A glutamate on a helix of the target, the putative 6-carboxy-5,6,7,8-tetrahydropterin synthase (QueD) of Pyrococcus abyssi, sits where the heavy-chain loops of our starting antibody Fv converge. Every structure and binding outcome here comes from computation, with nothing measured.

Target: MKRVVSIKRRIYWTKEFDSSHFLELEYESKCRRLHGHTYRVEVEIEGEPNEHGMIFDFNHLSELIKTLDHKVIVSEKWVRYEEGYVLIEKNDKLLKLPRSEVVVIDKPNVTAEYIAEWISERILENAGENVREIRVRVWEDPRSYAEITLTLKPQGS

Starting design: VH: QVQLVESGGGVVQPGRSLRLSCTASGFTFSSYRMHWVRQAPAKGLEWVATISYDGSNTQYADSVKGRFTFSRDNSQDTLYLQLNSLRPEDTAVYYCAKVYYSGEWYFDYWGQGTMVTVSS VL: AIRMTQSPSSFSASTGDRVTITCRASQGISSYVAWYQQKSGKAPKFLIYKASTLQSGVPSRFSGSGSGTDFTLTINSLQSEDFATYYCQQYYSYPLTFGQGTRVEIT

This is the structural model for those sequences.
């Protein structure tokens, strides 16, 4: 350690989840139809160990992604709530699904970019002052991903 | 630290109007569905209204439908509740409340409330 | 609307007592129940979600149980700061509704 100038610490975590969605688009596209993906999420977090020696608890990441798995993901813009159901109206669809089968996200569309952003925000809500950067990648297929990087302002600045 | 601060309460006669405000800090306000909940003196809690993160979707309790209007200004991190055609039964402390996230409708943070008294 | 009925409406207890409050829904609501504590002149404080999951920072003497229509909040070994009114809330469907409250008073 005598020759070390600085230490940077980063953790990596990944998990797959199966979800269905559709996109709100002004043009013709098969993505406007309800369809599914096996998504892969990659999370990298840079920071310092907390009082328990962790930068971030992997169990929280696992629990978060579990809430998306085997669900229909929809925008809050498209939904109304009725008697334990979510009513979804968009793109000439009318769906009535049990609430437990739907994840409603507070984004204007359900693109890989917005899913990644939504995940990053859930991670941020549970990040301590020891966290400096959160990076989330969401793969819709083996060849393409969307990435969100949150660079965190030091507390007390 | 999440803070919600209500204002705009007061004493008014039946049939009059008030506008309540709630200012938010300590979280990304524009990402959260918000609610109003009220409590009549020495009574229980009553849900009043909900509004989506962007303000595009609102729902109301039957007791206030057609009289109350819920809106938000995400550039100022502020909620508004317009109370029209007020009745004595609207007398209550009005709380704004935050949900954990849009799919979970339990209120993890509450303001301290603003008192509305409707009396002749 | 789903009616939530709490029992009892009030009772007196001493520090160290085990306190049990029940909440019954007028229809099945799975585990979509939250519990709140409210002290006089204060806003409600969130305690429990999903019927049994304690919010971070809530003392372990609090516990919740139930599913379907019957739900229970238990305080094991009541402390002086626990004298308050407790509310259950269903969040299964709109309109969101609360129980009428249970006031826990000092003997």
């Amino acid at each position: 350690m005598k020759r070390v100038v600085s230490i940077k610490r980063r953790i990596y975590w990944t998990k797959e989840f199966d979800s269905s969605h559709f996109l709100e688009l002004e043009y013709e596209s098969k993505c406007r139809r309800l369809h599914g993906h096996t998504y892969r999420v990659e999370v990298e977090i840079e920071g310092e160990p907390n009082e328990h020696g962790m930068i971030f608890d992997f169990n929280h990441l696992s629990e978060l992604i579990k809430t998306l798995d085997h669900k229909v993901i929809v925008s809050e813009k498209w939904v109304r709530y009725e008697e334990g159901y979510v009513l979804i109206e968009k793109n000439d669809k009318l769906l009535k699904l049990p609430r437990s089968e739907v994840v409603v996200i507070d984004k204007p569309n359900v693109t890989a970019e917005y899913i990644a952003e939504w995940i990053s925000e859930r991670i941020l809500e549970n990040a301590g002052e020891n966290v400096r950067e959160i990076r989330v990648r969401v793969w819709e297929d083996p060849r393409s991903y969307a990435e969100i990087t949150l660079t965190l302002k030091p507390q007390g600045s | 630290q999440v803070q919600l601060v209500e204002s705009g309460g007061g004493v008014v006669q039946p049939g009059r109007s008030l506008r309540l405000s709630c200012t938010a800090s300590g979280f990304t306000f524009s990402s959260y569905r918000m609610h109003w909940v009220r409590q009549a003196p020495a009574k229980g809690l009553e849900w009043v209204a909900t509004i989506s993160y962007d303000g595009s979707n609102t729902q109301y309790a039957d007791s206030v439908k057609g009289r109350f209007t819920f809106s938000r200004d995400n550039s100022q991190d502020t909620l508004y509740l317009q109370l029209n055609s007020l009745r004595p039964e609207d007398t209550a402390v009005y709380y704004c409340a935050k949900v954990y996230y849009s799919g979970e409708w339990y209120f993890d943070y509450w303001g301290q409330g603003t008192m509305v008294t409707v009396s002749s | 609307a789903i009616r939530m009925t709490q029992s009892p409406s009030s009772f007196s207890a001493s520090t160290g007592d085990r306190v049990t409050i029940t909440c019954r829904a007028s229809q099945g609501i799975s585990s979509y129940v939250a519990w709140y504590q409210q002290k006089s002149g204060k806003a409600p404080k969130f305690l429990i979600y999903k019927a049994s999951t304690l919010q971070s920072g809530v003392p372990s003497r609090f516990s919740g149980s139930g599913s379907g229509t019957d739900f229970t909040l238990t305080i094991n070994s009541l402390q002086s700061e626990d004298f308050a009114t407790y509310y259950c809330q269903q969040y299964y469907s709109y309109p969101l509704t609360f129980g009428q409250g249970t006031r826990v008073e000092i003997t």

Binder residues are marked HC (heavy chain) or LC (light chain), and unmarked residues are the target's. Numbering runs sequentially along each chain.

## Round 1

Problem: In CDR-H1, HC Ser31 grazes Asp106, Lys107 and Glu121, while HC Tyr32 hydrogen-bonds to Glu125. How would HC Ser31Thr with HC Tyr32Thr fare against the start?

Solution: Likely worse. HC Thr31 still grazes Asp106 and Lys107, but HC Thr32 makes no lasting contact, probably being too short to reach the helix.

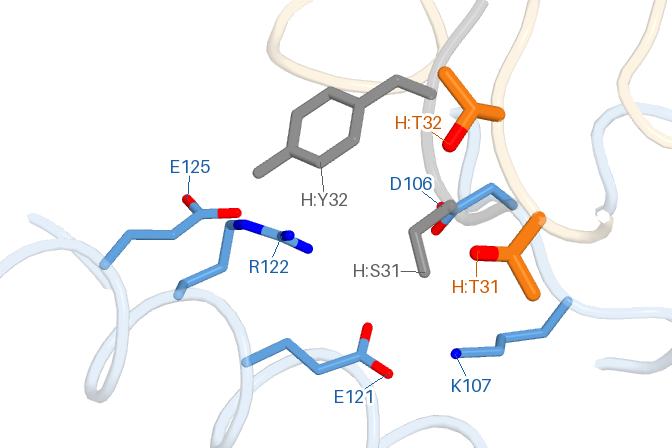
HC Ser31Thr and HC Tyr32Thr, old side chains gray and new orange, with target Lys107, Glu121 and Glu125 in blue. Throughout, dashed lines are the polar contacts of just the one model drawn; the description keeps to bonds found in a majority of the models.

## Round 2

Problem: HC Thr50Tyr and HC Thr58Lys replace CDR-H2 residues with no stable target contact. Gain, loss or no change?

Solution: A large predicted gain, and both are kept. HC Tyr50 only brushes Tyr81, and HC Lys58 finds no partner. Elsewhere, HC Ser31 gains hydrogen bonds to Lys107 and Glu121, and HC Tyr32 rests against Arg122, suggesting an indirect effect.

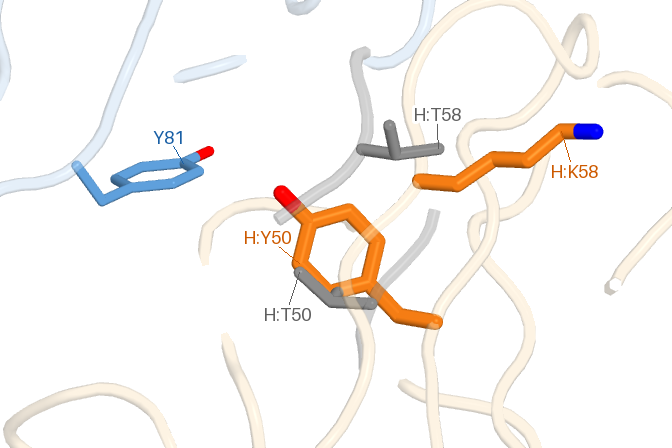
HC Thr50Tyr and HC Thr58Lys with target Tyr81.

## Round 3

Problem: HC Tyr53 lies against Glu76, Lys77, Asp106 and Lys107, and LC Tyr32 against Arg99. Does HC Tyr53Gln with LC Tyr32Ser improve on the best design so far?

Solution: No, predicted binding declines sharply, and the binder cannot be placed reliably. Losing broad aromatic surfaces probably hurts, though either substitution could be responsible.

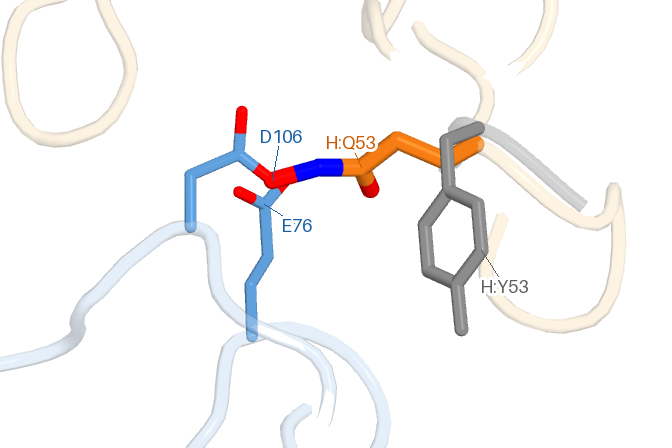
HC Tyr53Gln with target Glu76 and Asp106, the old binder overlaid on the new pose.

## Round 4

Problem: HC Tyr50 brushes Tyr81, and HC Val99 in CDR-H3 has no steady partner. Would HC Tyr50Thr with HC Val99Glu bind any differently?

Solution: Essentially no differently, by prediction, so neither is kept. Neither new residue engages the target, and gains at Lys77 accompany losses at Arg122. The HC Tyr50 ring appears dispensable.

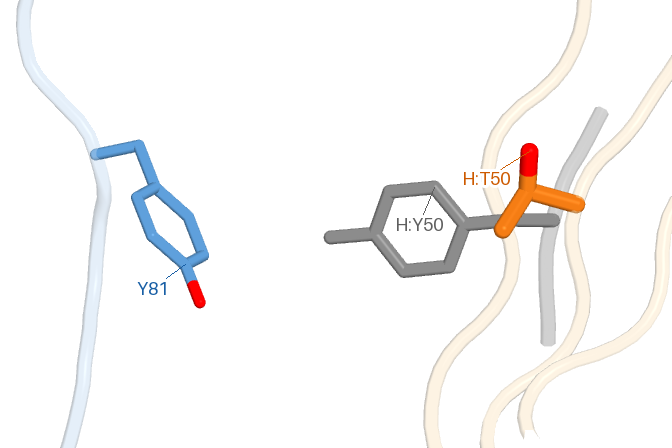
HC Tyr50Thr with target Tyr81.

## Round 5

Problem: In CDR-H2, HC Tyr50 and HC Ser52 just reach Tyr81 and Glu76, respectively. True or false: HC Tyr50Thr with HC Ser52Asn would outperform the best design so far.

Solution: True, it is predicted to, and both carry forward. HC Thr50 loses touch, but HC Asn52 hydrogen-bonds to Glu76, while Lys77 gains a salt bridge from HC Asp54 and a hydrogen bond from HC Ser56. The whole loop may sit more favorably.

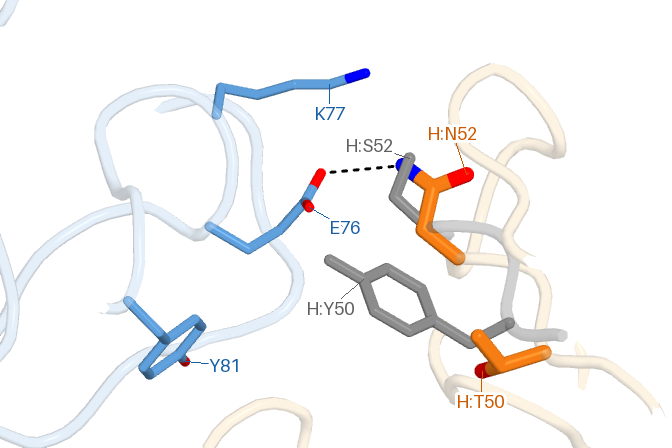
HC Ser52Asn and HC Tyr50Thr with target Glu76, Lys77 and Tyr81.

## Round 6

Problem: HC Asn52 hydrogen-bonds to Glu76, and HC Ser102 in CDR-H3 to Asp106. What verdict describes the predicted effect of HC Asn52Ser with HC Ser102Thr?

Solution: None. HC Thr102 adds packing against Glu76, Val104, Ile105 and Asp106, while HC Ser52 loses the Glu76 bond. These changes may cancel or simply be small, and neither is kept.

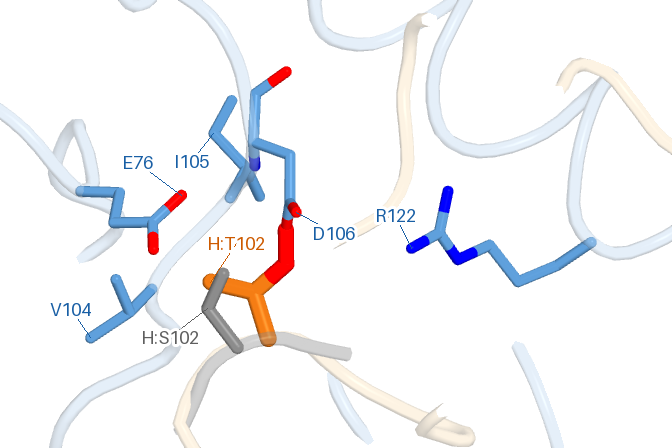
HC Ser102Thr with target Glu76, Val104, Ile105 and Asp106.

## Round 7

Problem: HC Asn52 bonds to Glu76, whereas HC Thr50 and HC Gln59 lack steady contacts. Were the binder to carry HC Thr50Val, HC Asn52Ser and HC Gln59Tyr, how would it fare?

Solution: Likely worse than the best design so far. The Glu76 bond goes, and neither HC Val50 nor HC Tyr59 engages the target. Since round 6 loses that bond without penalty, the contacts leave this decline unexplained.

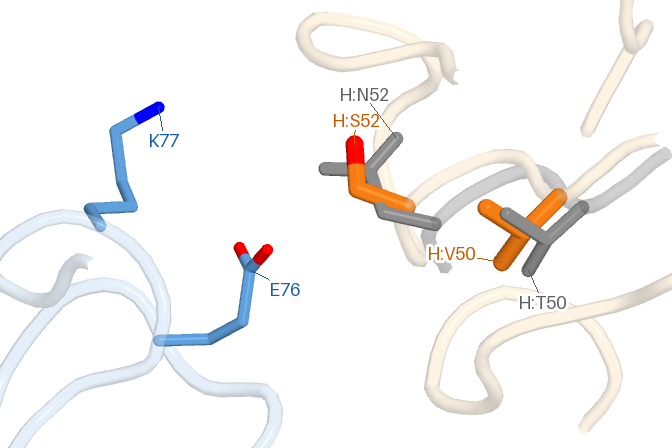
HC Asn52Ser and HC Thr50Val with target Glu76 and Lys77.

## Round 8

Problem: HC Asn52 bonds to Glu76, while nearby HC Asn57 now has no stable partner. Gain, loss or no change from HC Asn52Ser with HC Asn57Tyr?

Solution: No predicted change, so neither stays. HC Tyr57 finds nothing to hold and HC Ser52 merely grazes Glu76, suggesting that the asparagine's bond is worth little.

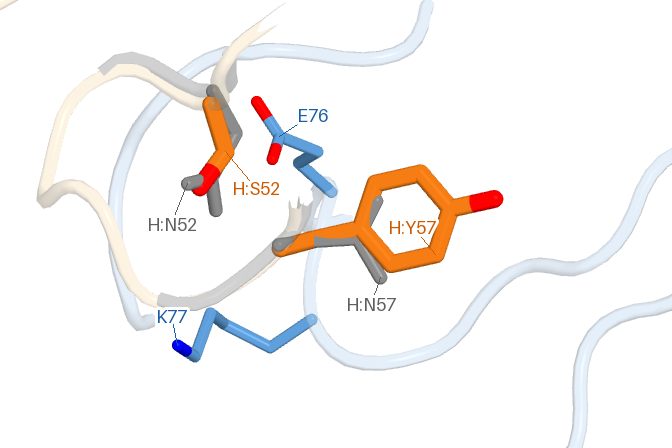
HC Asn52Ser and HC Asn57Tyr with target Glu76 and Lys77.

## Round 9

Problem: LC Tyr92 in CDR-L3 lies against Glu83 and Gly84, bonding to the Gly84 backbone and, through its own backbone, to Arg99. Does LC Tyr92Phe, with HC Asn52Ser beside Glu76, improve binding?

Solution: No, predicted binding is on a par, and neither is adopted. The Gly84 and Glu76 bonds go, but LC Phe92 preserves the packing and the Arg99 bond, so the hydroxyl seems optional.

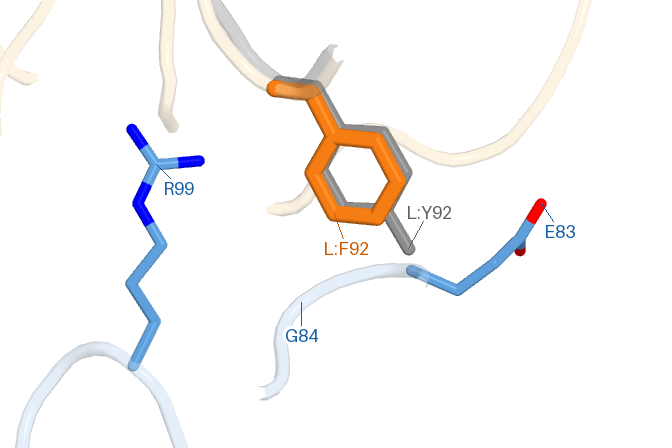
LC Tyr92Phe with target Glu83, Gly84 and Arg99.

## Round 10

Problem: HC Tyr32 lies along Glu121, Arg122 and Glu125, hydrogen-bonding to Glu125 and the Glu121 backbone. Would HC Tyr32Phe, with HC Asn52Ser beside Glu76, alter binding?

Solution: Not appreciably, by prediction, and the best design so far stands. Both positions lose their hydrogen bonds, but HC Phe32 still covers Glu121 and Arg122. Alongside round 1, this suggests that the ring matters more than the hydroxyl.

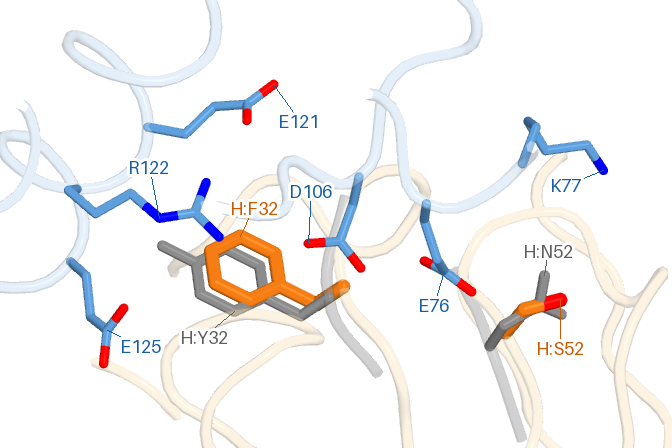
HC Tyr32Phe and HC Asn52Ser with target Glu76, Glu121, Arg122 and Glu125.

## Round 11

Problem: HC Asn52 bonds to Glu76, and HC Asn57 is unengaged. In CDR-H3, HC Tyr100 touches Leu64, Arg122 and Glu125, and the HC Gly103 backbone bonds to Arg99. True or false: combining HC Asn52Ser, HC Asn57Lys, HC Tyr100Trp and HC Gly103Asn would outperform the best design so far.

Solution: True, by prediction, and all four carry forward. HC Ser52 only grazes Glu76, but HC Lys57 forms a salt bridge with it and bonds to the Glu76 and Val79 backbones. HC Trp100 covers Leu64, Thr67, Trp118 and Arg122 and hydrogen-bonds to Glu125. HC Asn103 keeps the Arg99 bond, nestles against Tyr81 and Val104, and bonds to the Val102 backbone. Complementary charge and fuller packing plausibly help, though no single substitution can take the credit.

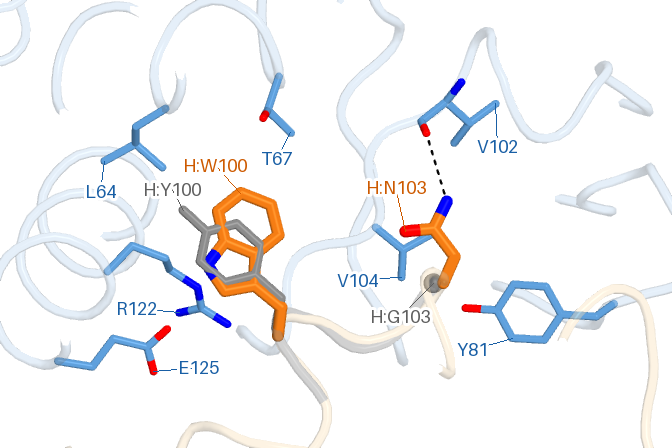
HC Tyr100Trp and HC Gly103Asn with target Leu64, Tyr81, Val104 and Arg122.

## Round 12

Problem: HC Lys57 pairs with Glu76, HC Trp100 covers the Leu64 and Trp118 patch, and HC Asn103 meets Tyr81, Val102 and Val104. What is predicted for HC Lys57Asn, HC Trp100Tyr and HC Asn103Asp together?

Solution: Decline. HC Asn57 loses the salt bridge, and HC Tyr100 trades Leu64, Thr67 and Trp118 for hydrogen bonds to His60 and Asn126. HC Asp103 packs much as before but brings charge beside Val104. Any of these could contribute.

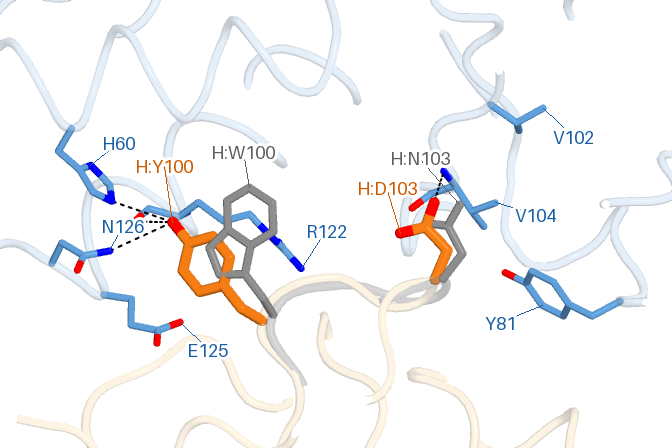
HC Trp100Tyr and HC Asn103Asp with target His60, Tyr81, Val104 and Asn126.

## Round 13

Problem: The same binder residues still hold Glu76, the Leu64 patch and the strands around Val104. How would a design carrying HC Lys57Asn, HC Trp100His and HC Asn103Gly fare?

Solution: Likely far worse, with no trustworthy placement from which to read contacts. HC Asn57 and HC Gly103 are tolerated in earlier designs, so suspicion falls on HC His100, perhaps too small and polar for this patch.

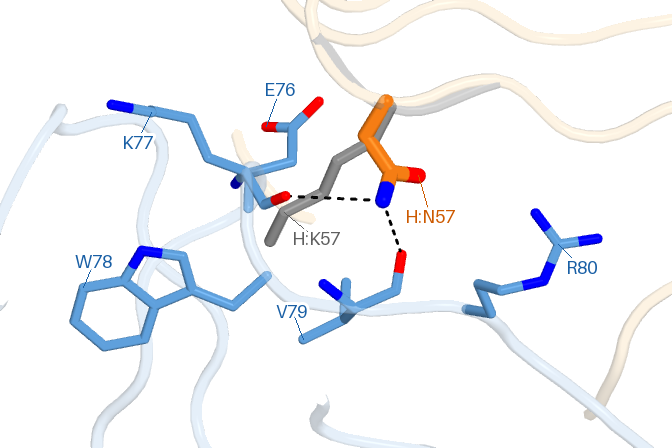
HC Lys57Asn with target Glu76 and Val79, the old binder overlaid on the new pose.

## Round 14

Problem: HC Thr28 rests against Glu121, while HC Ser30 in CDR-H1 and LC Ser31 in CDR-L1 lack steady contacts. Gain, loss or no change from HC Thr28Val, HC Ser30Arg and LC Ser31Asp?

Solution: No predicted change, so none is kept. HC Val28 still meets Glu121, and LC Asp31 stays unengaged. HC Arg30 forms a salt bridge with Glu117, possibly too exposed to water to add much.

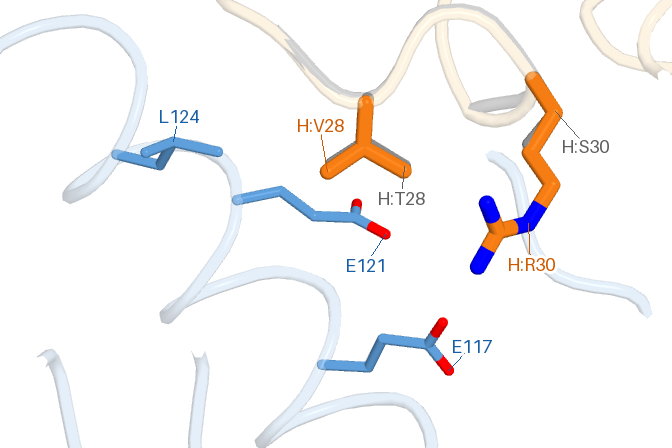
HC Thr28Val and HC Ser30Arg with target Glu117, Glu121 and Leu124.

## What the target wants

The best design overall comes from round 11 and is predicted to bind far better than the start. Its net substitutions are HC Asn57Lys, HC Thr58Lys, HC Tyr100Trp and HC Gly103Asn.

Final design: VH: QVQLVESGGGVVQPGRSLRLSCTASGFTFSSYRMHWVRQAPAKGLEWVATISYDGSKKQYADSVKGRFTFSRDNSQDTLYLQLNSLRPEDTAVYYCAKVWYSNEWYFDYWGQGTMVTVSS VL: AIRMTQSPSSFSASTGDRVTITCRASQGISSYVAWYQQKSGKAPKFLIYKASTLQSGVPSRFSGSGSGTDFTLTINSLQSEDFATYYCQQYYSYPLTFGQGTRVEIT

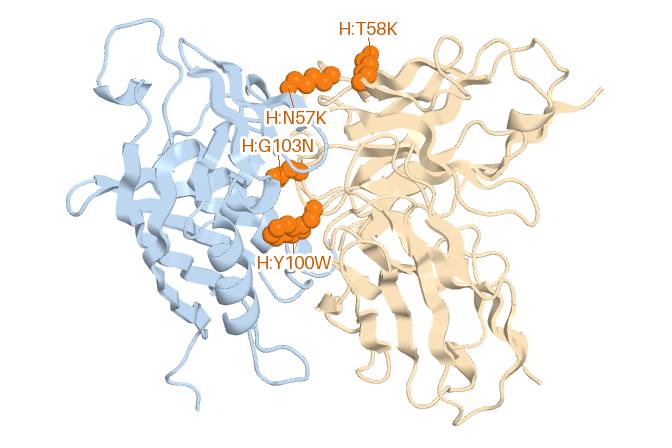
The final complex, target pale blue and binder pale orange, with side chains that differ from the start as orange spheres.

The predictions favor positive charge around Glu76, from HC Arg33 and HC Lys57, together with a large aromatic at HC 100 over Leu64 and Trp118 and a neutral amide at HC 103 against the strands. They also favor keeping rings at HC 32 along the Arg122 helix, HC 53 beside Glu76 and Lys107, HC 105 and LC 32 around Arg99, and LC 92 over Gly84. HC Lys58 accompanies a large gain, although no direct contact explains it.

The predictions disfavor combinations that swap interface rings for smaller polar side chains, and they give little reward for an extra peripheral salt bridge or for bulk that never reaches the target.